# A minibinder against TsaE

The target is TsaE, the tRNA (adenosine(37)-N6)-threonylcarbamoyltransferase complex ATPase subunit type 1, from Sneathiella.

Target sequence: MTHSLIFDRRVPSLAATAILAGEVADLLRPGDIIALGGTLGAGKTAFARALVRHLAQEEIDVPSPTYNLLLTYDFDDFCLYHYDLYRLETPEEAFELDIDEAFDTGVSLIEWPDRLGKYLPAGHLLIEITSEEGASEEARIIRFYGNASWKQRLTALSGAYDA

Starting binder: MSRRERLRQLRRDLEDLRELGRRKSALAERLEAAGGGSVTFDLLDGNPSGSPGDTPPDLPALRRENRRLREEQRAYRRERRAIKAQ

A model of the two together, with the target as the first chain:
Amino acid sequence: MTHSLIFDRRVPSLAATAILAGEVADLLRPGDIIALGGTLGAGKTAFARALVRHLAQEEIDVPSPTYNLLLTYDFDDFCLYHYDLYRLETPEEAFELDIDEAFDTGVSLIEWPDRLGKYLPAGHLLIEITSEEGASEEARIIRFYGNASWKQRLTALSGAYDA
Amino acid sequence: MSRRERLRQLRRDLEDLRELGRRKSALAERLEAAGGGSVTFDLLDGNPSGSPGDTPPDLPALRRENRRLREEQRAYRRERRAIKAQ
């Protein structure tokens, strides 16, 4: 099993980040696991919030699940499980947060995914968000890492030039 | 159950699920407040300036209510799956 860089995208603003998050939202299917990487303050929660709002088709409140570790959003086709595992004490605690149901039937959006250790399934998509030195404060480089299945699914986002 | 009746039940259950989700979000905000904005103070090792909150929330009670709401949501999700399998 190999995670490799599929593509990256520079986003100059929070609005551009939200557009990309919506493009990701449009391709989600039950069983998908999206891991969000990056340092504290990199914009993982902003990306997650934009993705959820896109699925809801409205500007709902999307608070950070920093202290309760999990918030859920129910849609016609799946439940979205938004995890922030920064304060998770052991990987086994994730089973008290419905992680098995989330991975089976839902869509998971996981901040701080390394806190899951061995329980993070190999088939996840990693979206890594980093700031760019010398760029504006909202500018980010967003990198997508995944397996061949994810590369195929992301073809439209990586552009027709992937040939 | 007719196709139209199944669709109405799925919509009602989704509305109930969304209402439970809003209640959990409100609890998440209260839990965050009970942590005292700890992200800011984690960078500054010291007591927050100003007075502490007058009445701290009962964190165990808030966590119990969050767990209860989660169990209720799971019941609605099971019902939706059963209807969709018809």
């Amino acid at each position: 099993m190999t995670h490799s860089l599929i593509f990256d995208r520079r986003v100059p603003s929070l609005a551009a980040t939200a557009i990309l998050a919506g493009e990701v939202a449009d391709l989600l299917r039950p069983g998908d696991i999206i891991a969000l990487g990056g340092t504290l303050g990199a914009g993982k929660t902003a990306f997650a919030r934009a993705l959820v709002r896109h699925l809801a088709q409205e500007e709902i409140d999307v608070p950070s699940p920093t202290y309760n570790l999990l918030l859920t959003y129910d849609f016609d086709d799946f439940c979205l499980y938004h995890y922030d595992l920064y304060r998770l004490e052991t990987p086994e605690e994730a089973f008290e947060l419905d992680i098995d149901e989330a991975f089976d039937t839902g869509v998971s959006l996981i901040e701080w995914p390394d806190r899951l250790g061995k329980y993070l399934p190999a088939g996840h998509l990693l979206i890594e968000i980093t700031s760019e030195e010398g760029a504006s404060e909202e500018a980010r480089i967003i990198r997508f890492y995944g397996n061949a299945s994810w590369k195929q699914r992301l073809t439209a986002l990586s552009g027709a030039y992937d040939a | 159950m007719s196709r139209r009746e199944r669709l109405r039940q799925l919509r009602r259950d989704l509305e109930d699920l969304r209402e439970l989700g809003r209640r959990k979000s409100a609890l998440a905000e209260r839990l965050e407040a009970a942590g005292g904005g700890s992200v800011t103070f984690d960078l500054l090792d010291g007591n927050p300036s100003g007075s502490p909150g007058d009445t701290p929330p009962d964190l165990p009670a808030l966590r119990r209510e969050n767990r209860r709401l989660r169990e209720e949501q799971r019941a609605y999700r099971r019902e939706r799956r059963a209807i969709k399998a018809q």

All structures and binding effects here are model predictions, and experiments might show otherwise.

## The second helix and the loop

The first round mutates binder Arg74 to Tyr and Lys84 to Asn, and computed binding is far worse than for the starting design, the initial template. Arg74 forms salt bridges with target Asp98 and Glu101, while Lys84 hydrogen-bonds to the backbone of target Asp76. The variant cannot be placed reliably. Lost positive charge beside an acidic surface is a plausible cause, though neither mutation is isolated.

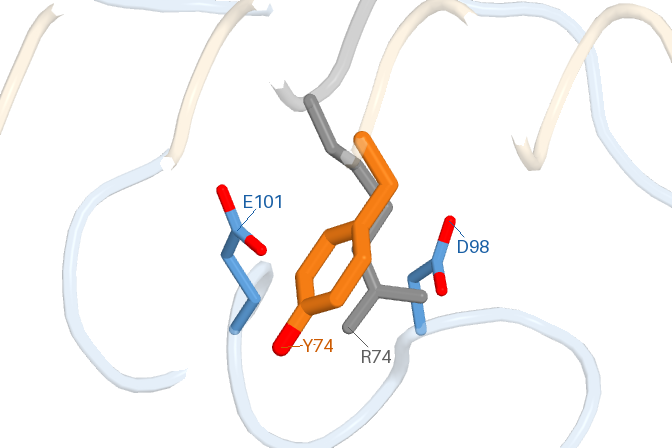
Arg74 to Tyr near target Asp98 and Glu101, with the old side chain gray, the new one orange and target residues blue. Each close-up shows one of several predicted models, with close polar atoms joined by dashes; the text follows the consensus of the predictions, so the two can differ.

With binder Leu44 mutated to Phe, the predicted interaction gains strength. Neither side chain at this loop position holds a steady contact with the target, so the contacts leave the gain unexplained. The variant becomes the template.

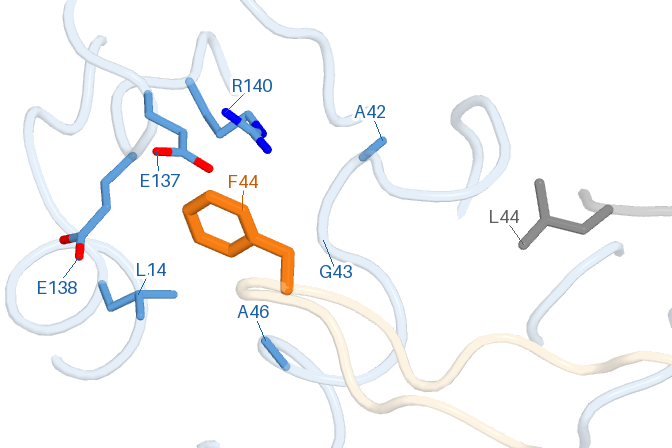
Leu44 to Phe near target Leu14 and Glu138, with the old binder laid onto the new pose.

## The first helix

When introduced into the binder, Lys24 to Gln severely impairs predicted binding. The lysine hydrogen-bonds to Thr72 on a target strand, whereas the variant has no dependable binding mode. Glutamine can also form hydrogen bonds, so the reason is uncertain. The template stands.

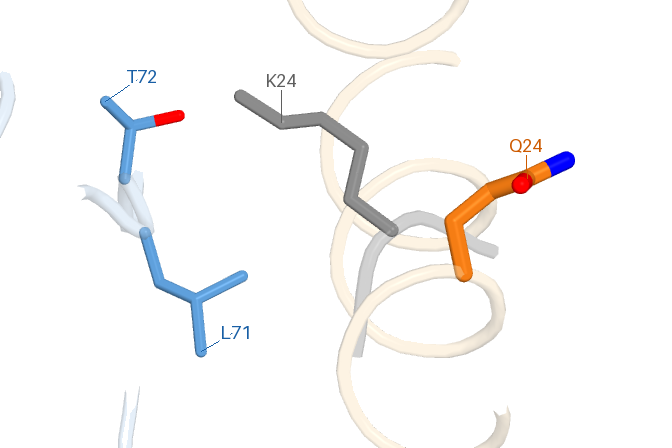
Lys24 to Gln beside target Leu71 and Thr72, with the variant laid onto the earlier pose.

Together, Glu29 to Arg and Gly37 to Ala make for a better predicted binder. Glu29 sits close to the like charge of target Asp61. Arginine replaces that pairing with a salt bridge and keeps the contact with target Pro63. Binder position 37 has no steady target contact either way, although alanine generally stabilizes a helix better than glycine. Either mutation may contribute, and both enter the template.

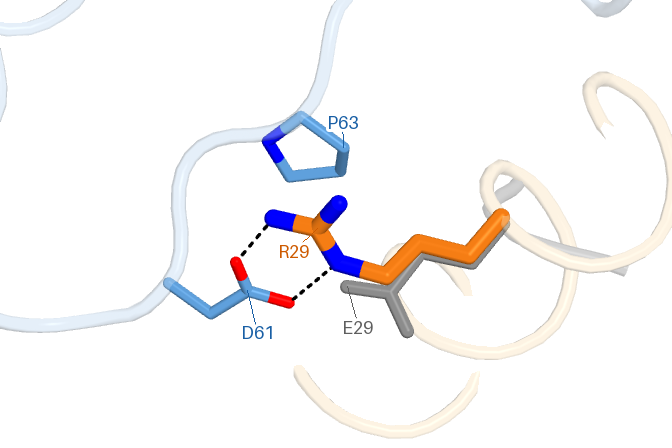
Glu29 to Arg beside target Asp61 and Pro63.

Mutating binder Arg18 to Tyr and Ser25 to Phe amounts to a large predicted loss. Arg18 hydrogen-bonds to the backbone of target Asp74, and the small Ser25 rests against target Pro63. No reliable pose emerges with the aromatic pair. A lost bond, crowding near the proline, or both could be responsible, and the pair is dropped.

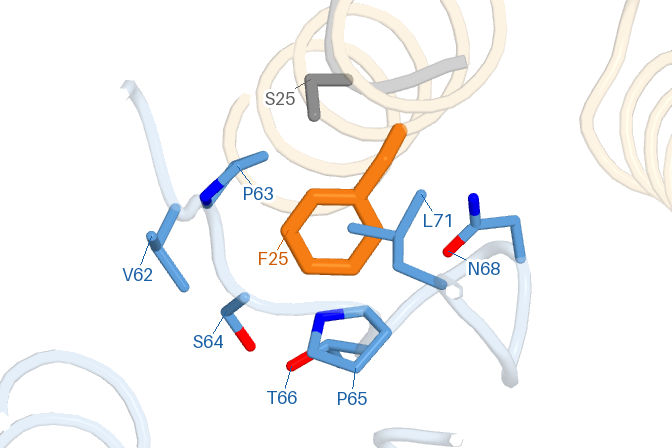
Ser25 to Phe near target Pro63 and Leu71, with the variant laid onto the earlier pose.

If binder Lys24 is mutated to Glu, the predicted verdict is improvement. In the current template, lysine only grazes target Asn68, Leu70, Leu71 and Thr72. Glutamate lies against Leu71 and hydrogen-bonds to both the backbone and side chain of Thr72. The pose shifts, bringing binder Ala37 onto target Tyr67 and binder Phe44 onto target Leu14 and Glu138. Since glutamine fared poorly in an earlier template, the carboxylate may matter as a strong hydrogen-bond acceptor. Glu24 is retained.

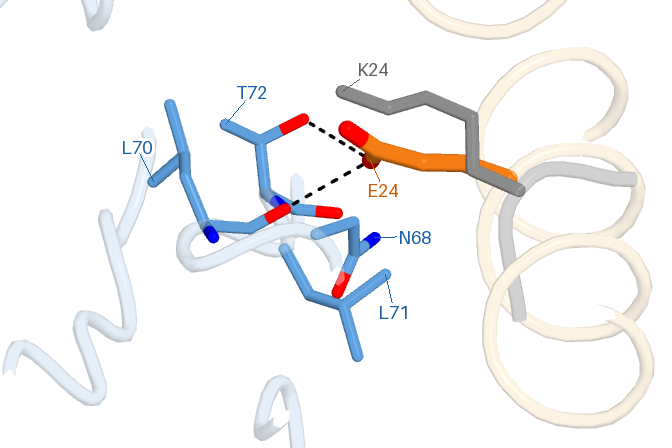
Lys24 to Glu beside target Leu71 and Thr72.

Compared with that template, Gly21 to Asn with Ala34 to Leu is positive for computed binding. Binder Gly21 scarcely reaches target Thr72. Asparagine nestles against target Thr72 and Tyr73 and hydrogen-bonds to the backbone of Thr72 and Asp74, as well as the Asp74 side chain. An amide, both donor and acceptor, plausibly suits this strand, but the effect of Leu34, which has no steady target contact, is not separated. The pose moves again, and the recent contacts of binder Ala37 and Phe44 disappear. Both mutations carry forward.

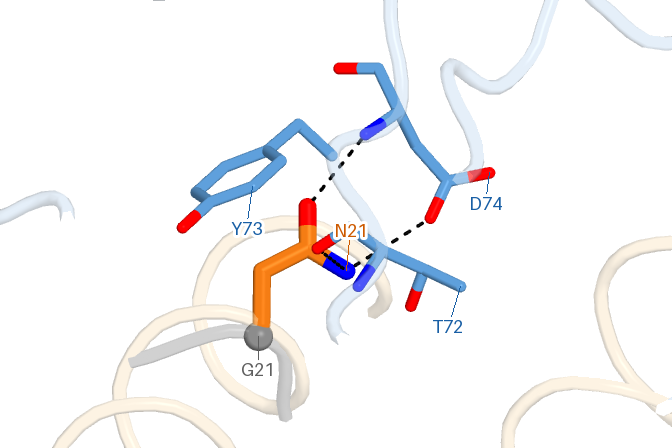
Gly21 to Asn beside target Thr72, Tyr73 and Asp74.

The variant combining Asn21 to Thr and Ser25 to Trp loses much of the template's predicted strength. Threonine only brushes target Thr72 and Asp74, giving up the asparagine's hydrogen bonds. Tryptophan reaches target Ile60, Pro63 and Tyr73 and bonds to the Thr72 backbone, with a shift in pose. These added contacts do not rescue the pair, which is discarded. Both aromatic residues tried at binder position 25 accompany large losses, though neither is tested alone.

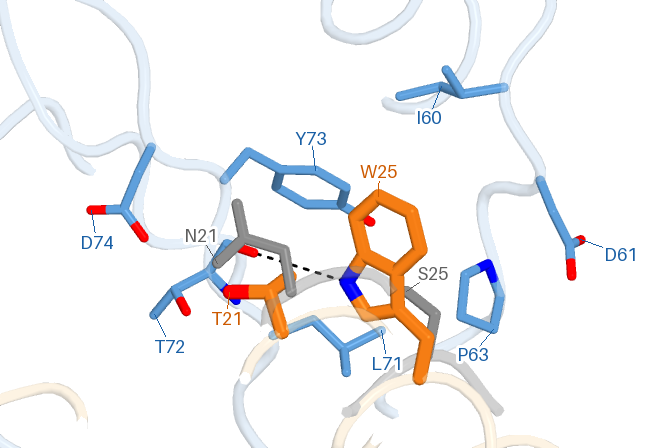
Ser25 to Trp and Asn21 to Thr near target Ile60, Pro63, Thr72, Tyr73 and Asp74.

## The second helix and the loop, revisited

In the binder, Arg74 to Glu greatly impairs predicted binding and is not kept. Arginine lies against target Asp98 and forms a salt bridge with it, while glutamate makes no lasting target contact. Together with the earlier tyrosine variant, this suggests that the position needs positive charge.

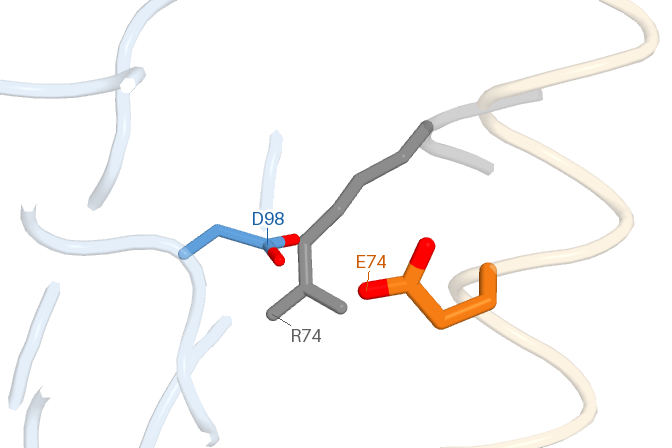
Arg74 to Glu near target Asp98, with the old binder laid onto the new pose.

Against the target, Phe41 to Ile with Arg77 to Lys makes for a far worse predicted binder. Binder Phe41, in the loop, has no steady target contact. Arg77 hydrogen-bonds to target Thr72, touches Cys79 and forms a salt bridge with Asp74. The variant's placement is unresolved, and the template stands. Lysine preserves the charge but may lack the reach and branching needed for these contacts. Alternatively, Phe41 may support the binder's own fold.

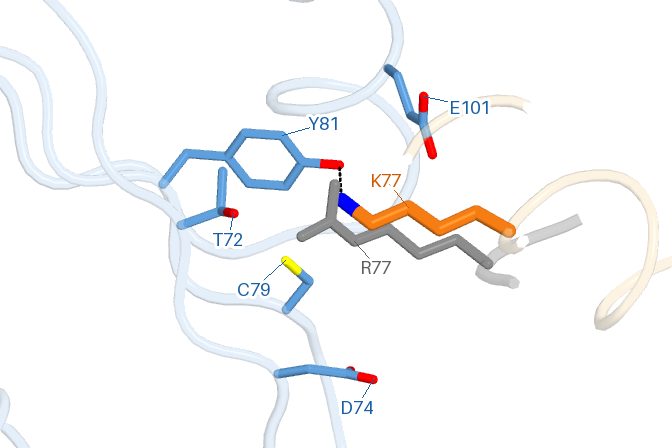
Arg77 to Lys near target Thr72, Asp74 and Cys79.

Mutating binder Phe41 to Leu and Arg70 to Val is a heavy predicted loss. Position 41 still has no steady target contact. Arg70 hydrogen-bonds to the backbone of target Asn68 and Leu70, whereas valine merely leans on Leu70 and Asp98. As the pose shifts, binder Leu31 meets target Tyr67 and binder Phe44 meets target Leu14 and Ala46. However, binder Leu14 leaves target Phe75 and Asp76, and Asn21 loses its bond to the target Asp74 backbone. The missing hydrogen bonds may explain the result, but this round and the previous one both remove Phe41. The pair is dropped.

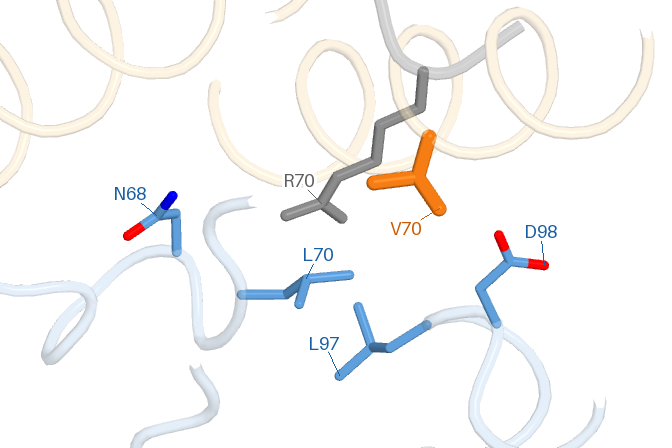
Arg70 to Val near target Asn68, Leu70 and Asp98.

If binder Arg81 is mutated to Asp, the predicted verdict is impairment, milder than for the charge reversal at position 74. The salt bridge with target Glu101 disappears, and aspartate finds no steady partner. A short acidic side chain probably suits this acidic neighbor poorly, and Arg81 stays.

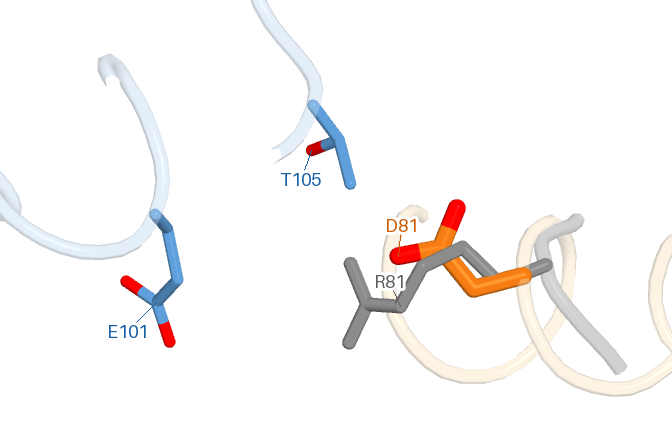
Arg81 to Asp near target Glu101 and Thr105.

Relative to the template, Leu43 to Phe is essentially flat for computed binding. Neither residue at this binder loop position engages the target steadily, which fits a neutral result. The mutation is not adopted.

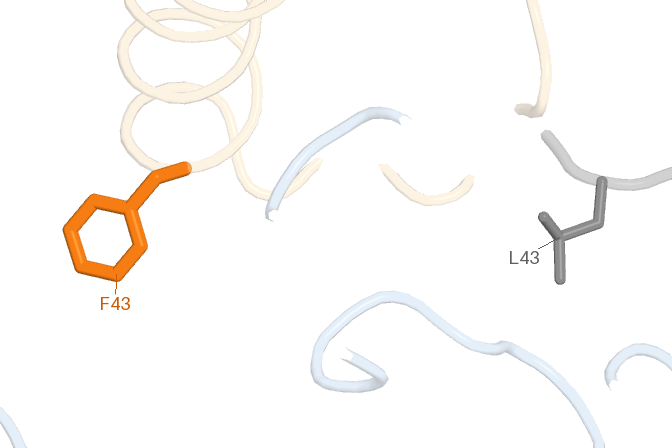
Leu43 to Phe, with the old binder laid onto the new pose and no target residue close enough to draw.

## Around target Asp74 and Asp76

With binder Lys84 mutated to Tyr, the predicted interaction loses strength. Lysine hydrogen-bonds to the backbone of target Asp76, whereas tyrosine only skims that residue in a shifted pose. As the earlier asparagine variant also hints, a long, flexible, positive side chain seems better suited here. Lys84 remains.

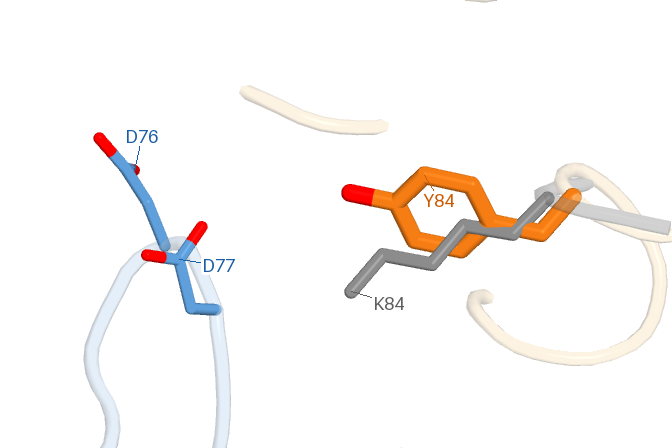
Lys84 to Tyr near target Asp76 and Asp77.

When introduced into the binder, Arg18 to Glu sharply impairs predicted binding. The hydrogen bond to the backbone of target Asp74 is lost, and glutamate holds no steady contact. The pose shifts, and binder Leu14 leaves target Asp74, Phe75 and Asp76. New contacts, from binder Phe44 to target Leu14 and Glu138 and from binder Pro56 to target Tyr67, do not compensate. Arginine appears to anchor this end of the helix, consistent with the earlier tyrosine variant, and is kept.

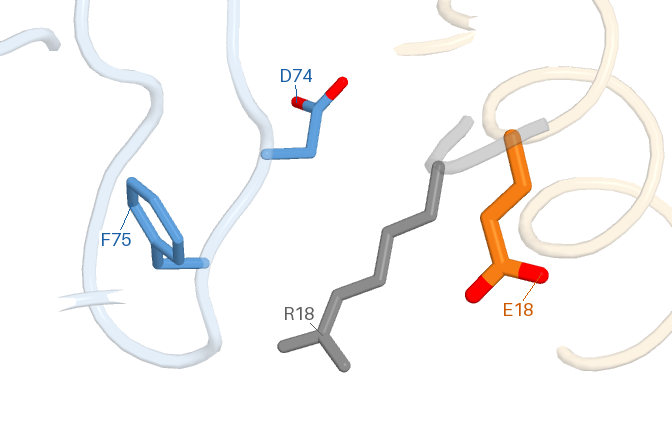
Arg18 to Glu near target Asp74 and Phe75.

## The resulting interface

The best design carries Gly21 to Asn, Lys24 to Glu, Glu29 to Arg, Ala34 to Leu, Gly37 to Ala and Leu44 to Phe. It is predicted to bind far better than the starting design, with a confidently modelled interface.

Final binder: MSRRERLRQLRRDLEDLRELNRRESALARRLEALGGASVTFDLFDGNPSGSPGDTPPDLPALRRENRRLREEQRAYRRERRAIKAQ

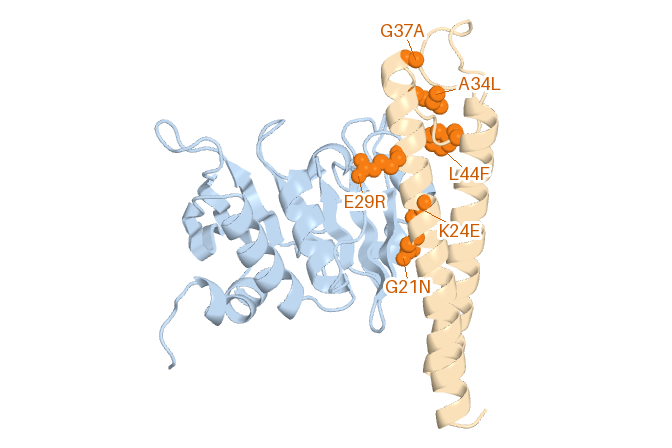
The final complex, with the target pale blue, the binder pale orange and side chains that differ from the start as orange spheres.

The predictions favor a binder that hydrogen-bonds along the target strand around Thr72 to Asp74, using an amide at position 21, a carboxylate at 24 and arginine at 18 and probably 77. They also favor positive side chains facing acidic target residues: Arg74 at Asp98, Arg81 at Glu101, Lys84 at the Asp76 backbone and, less certainly, Arg29 at Asp61. Phenylalanine is preferred over leucine at binder position 44, for reasons the contacts do not reveal.

The predictions disfavor acidic residues at binder positions 18, 74 and 81, glutamine at 24 and tyrosine at 84. On the weaker evidence of paired mutations, they also favor keeping position 25 small and retaining Phe41 and Arg70.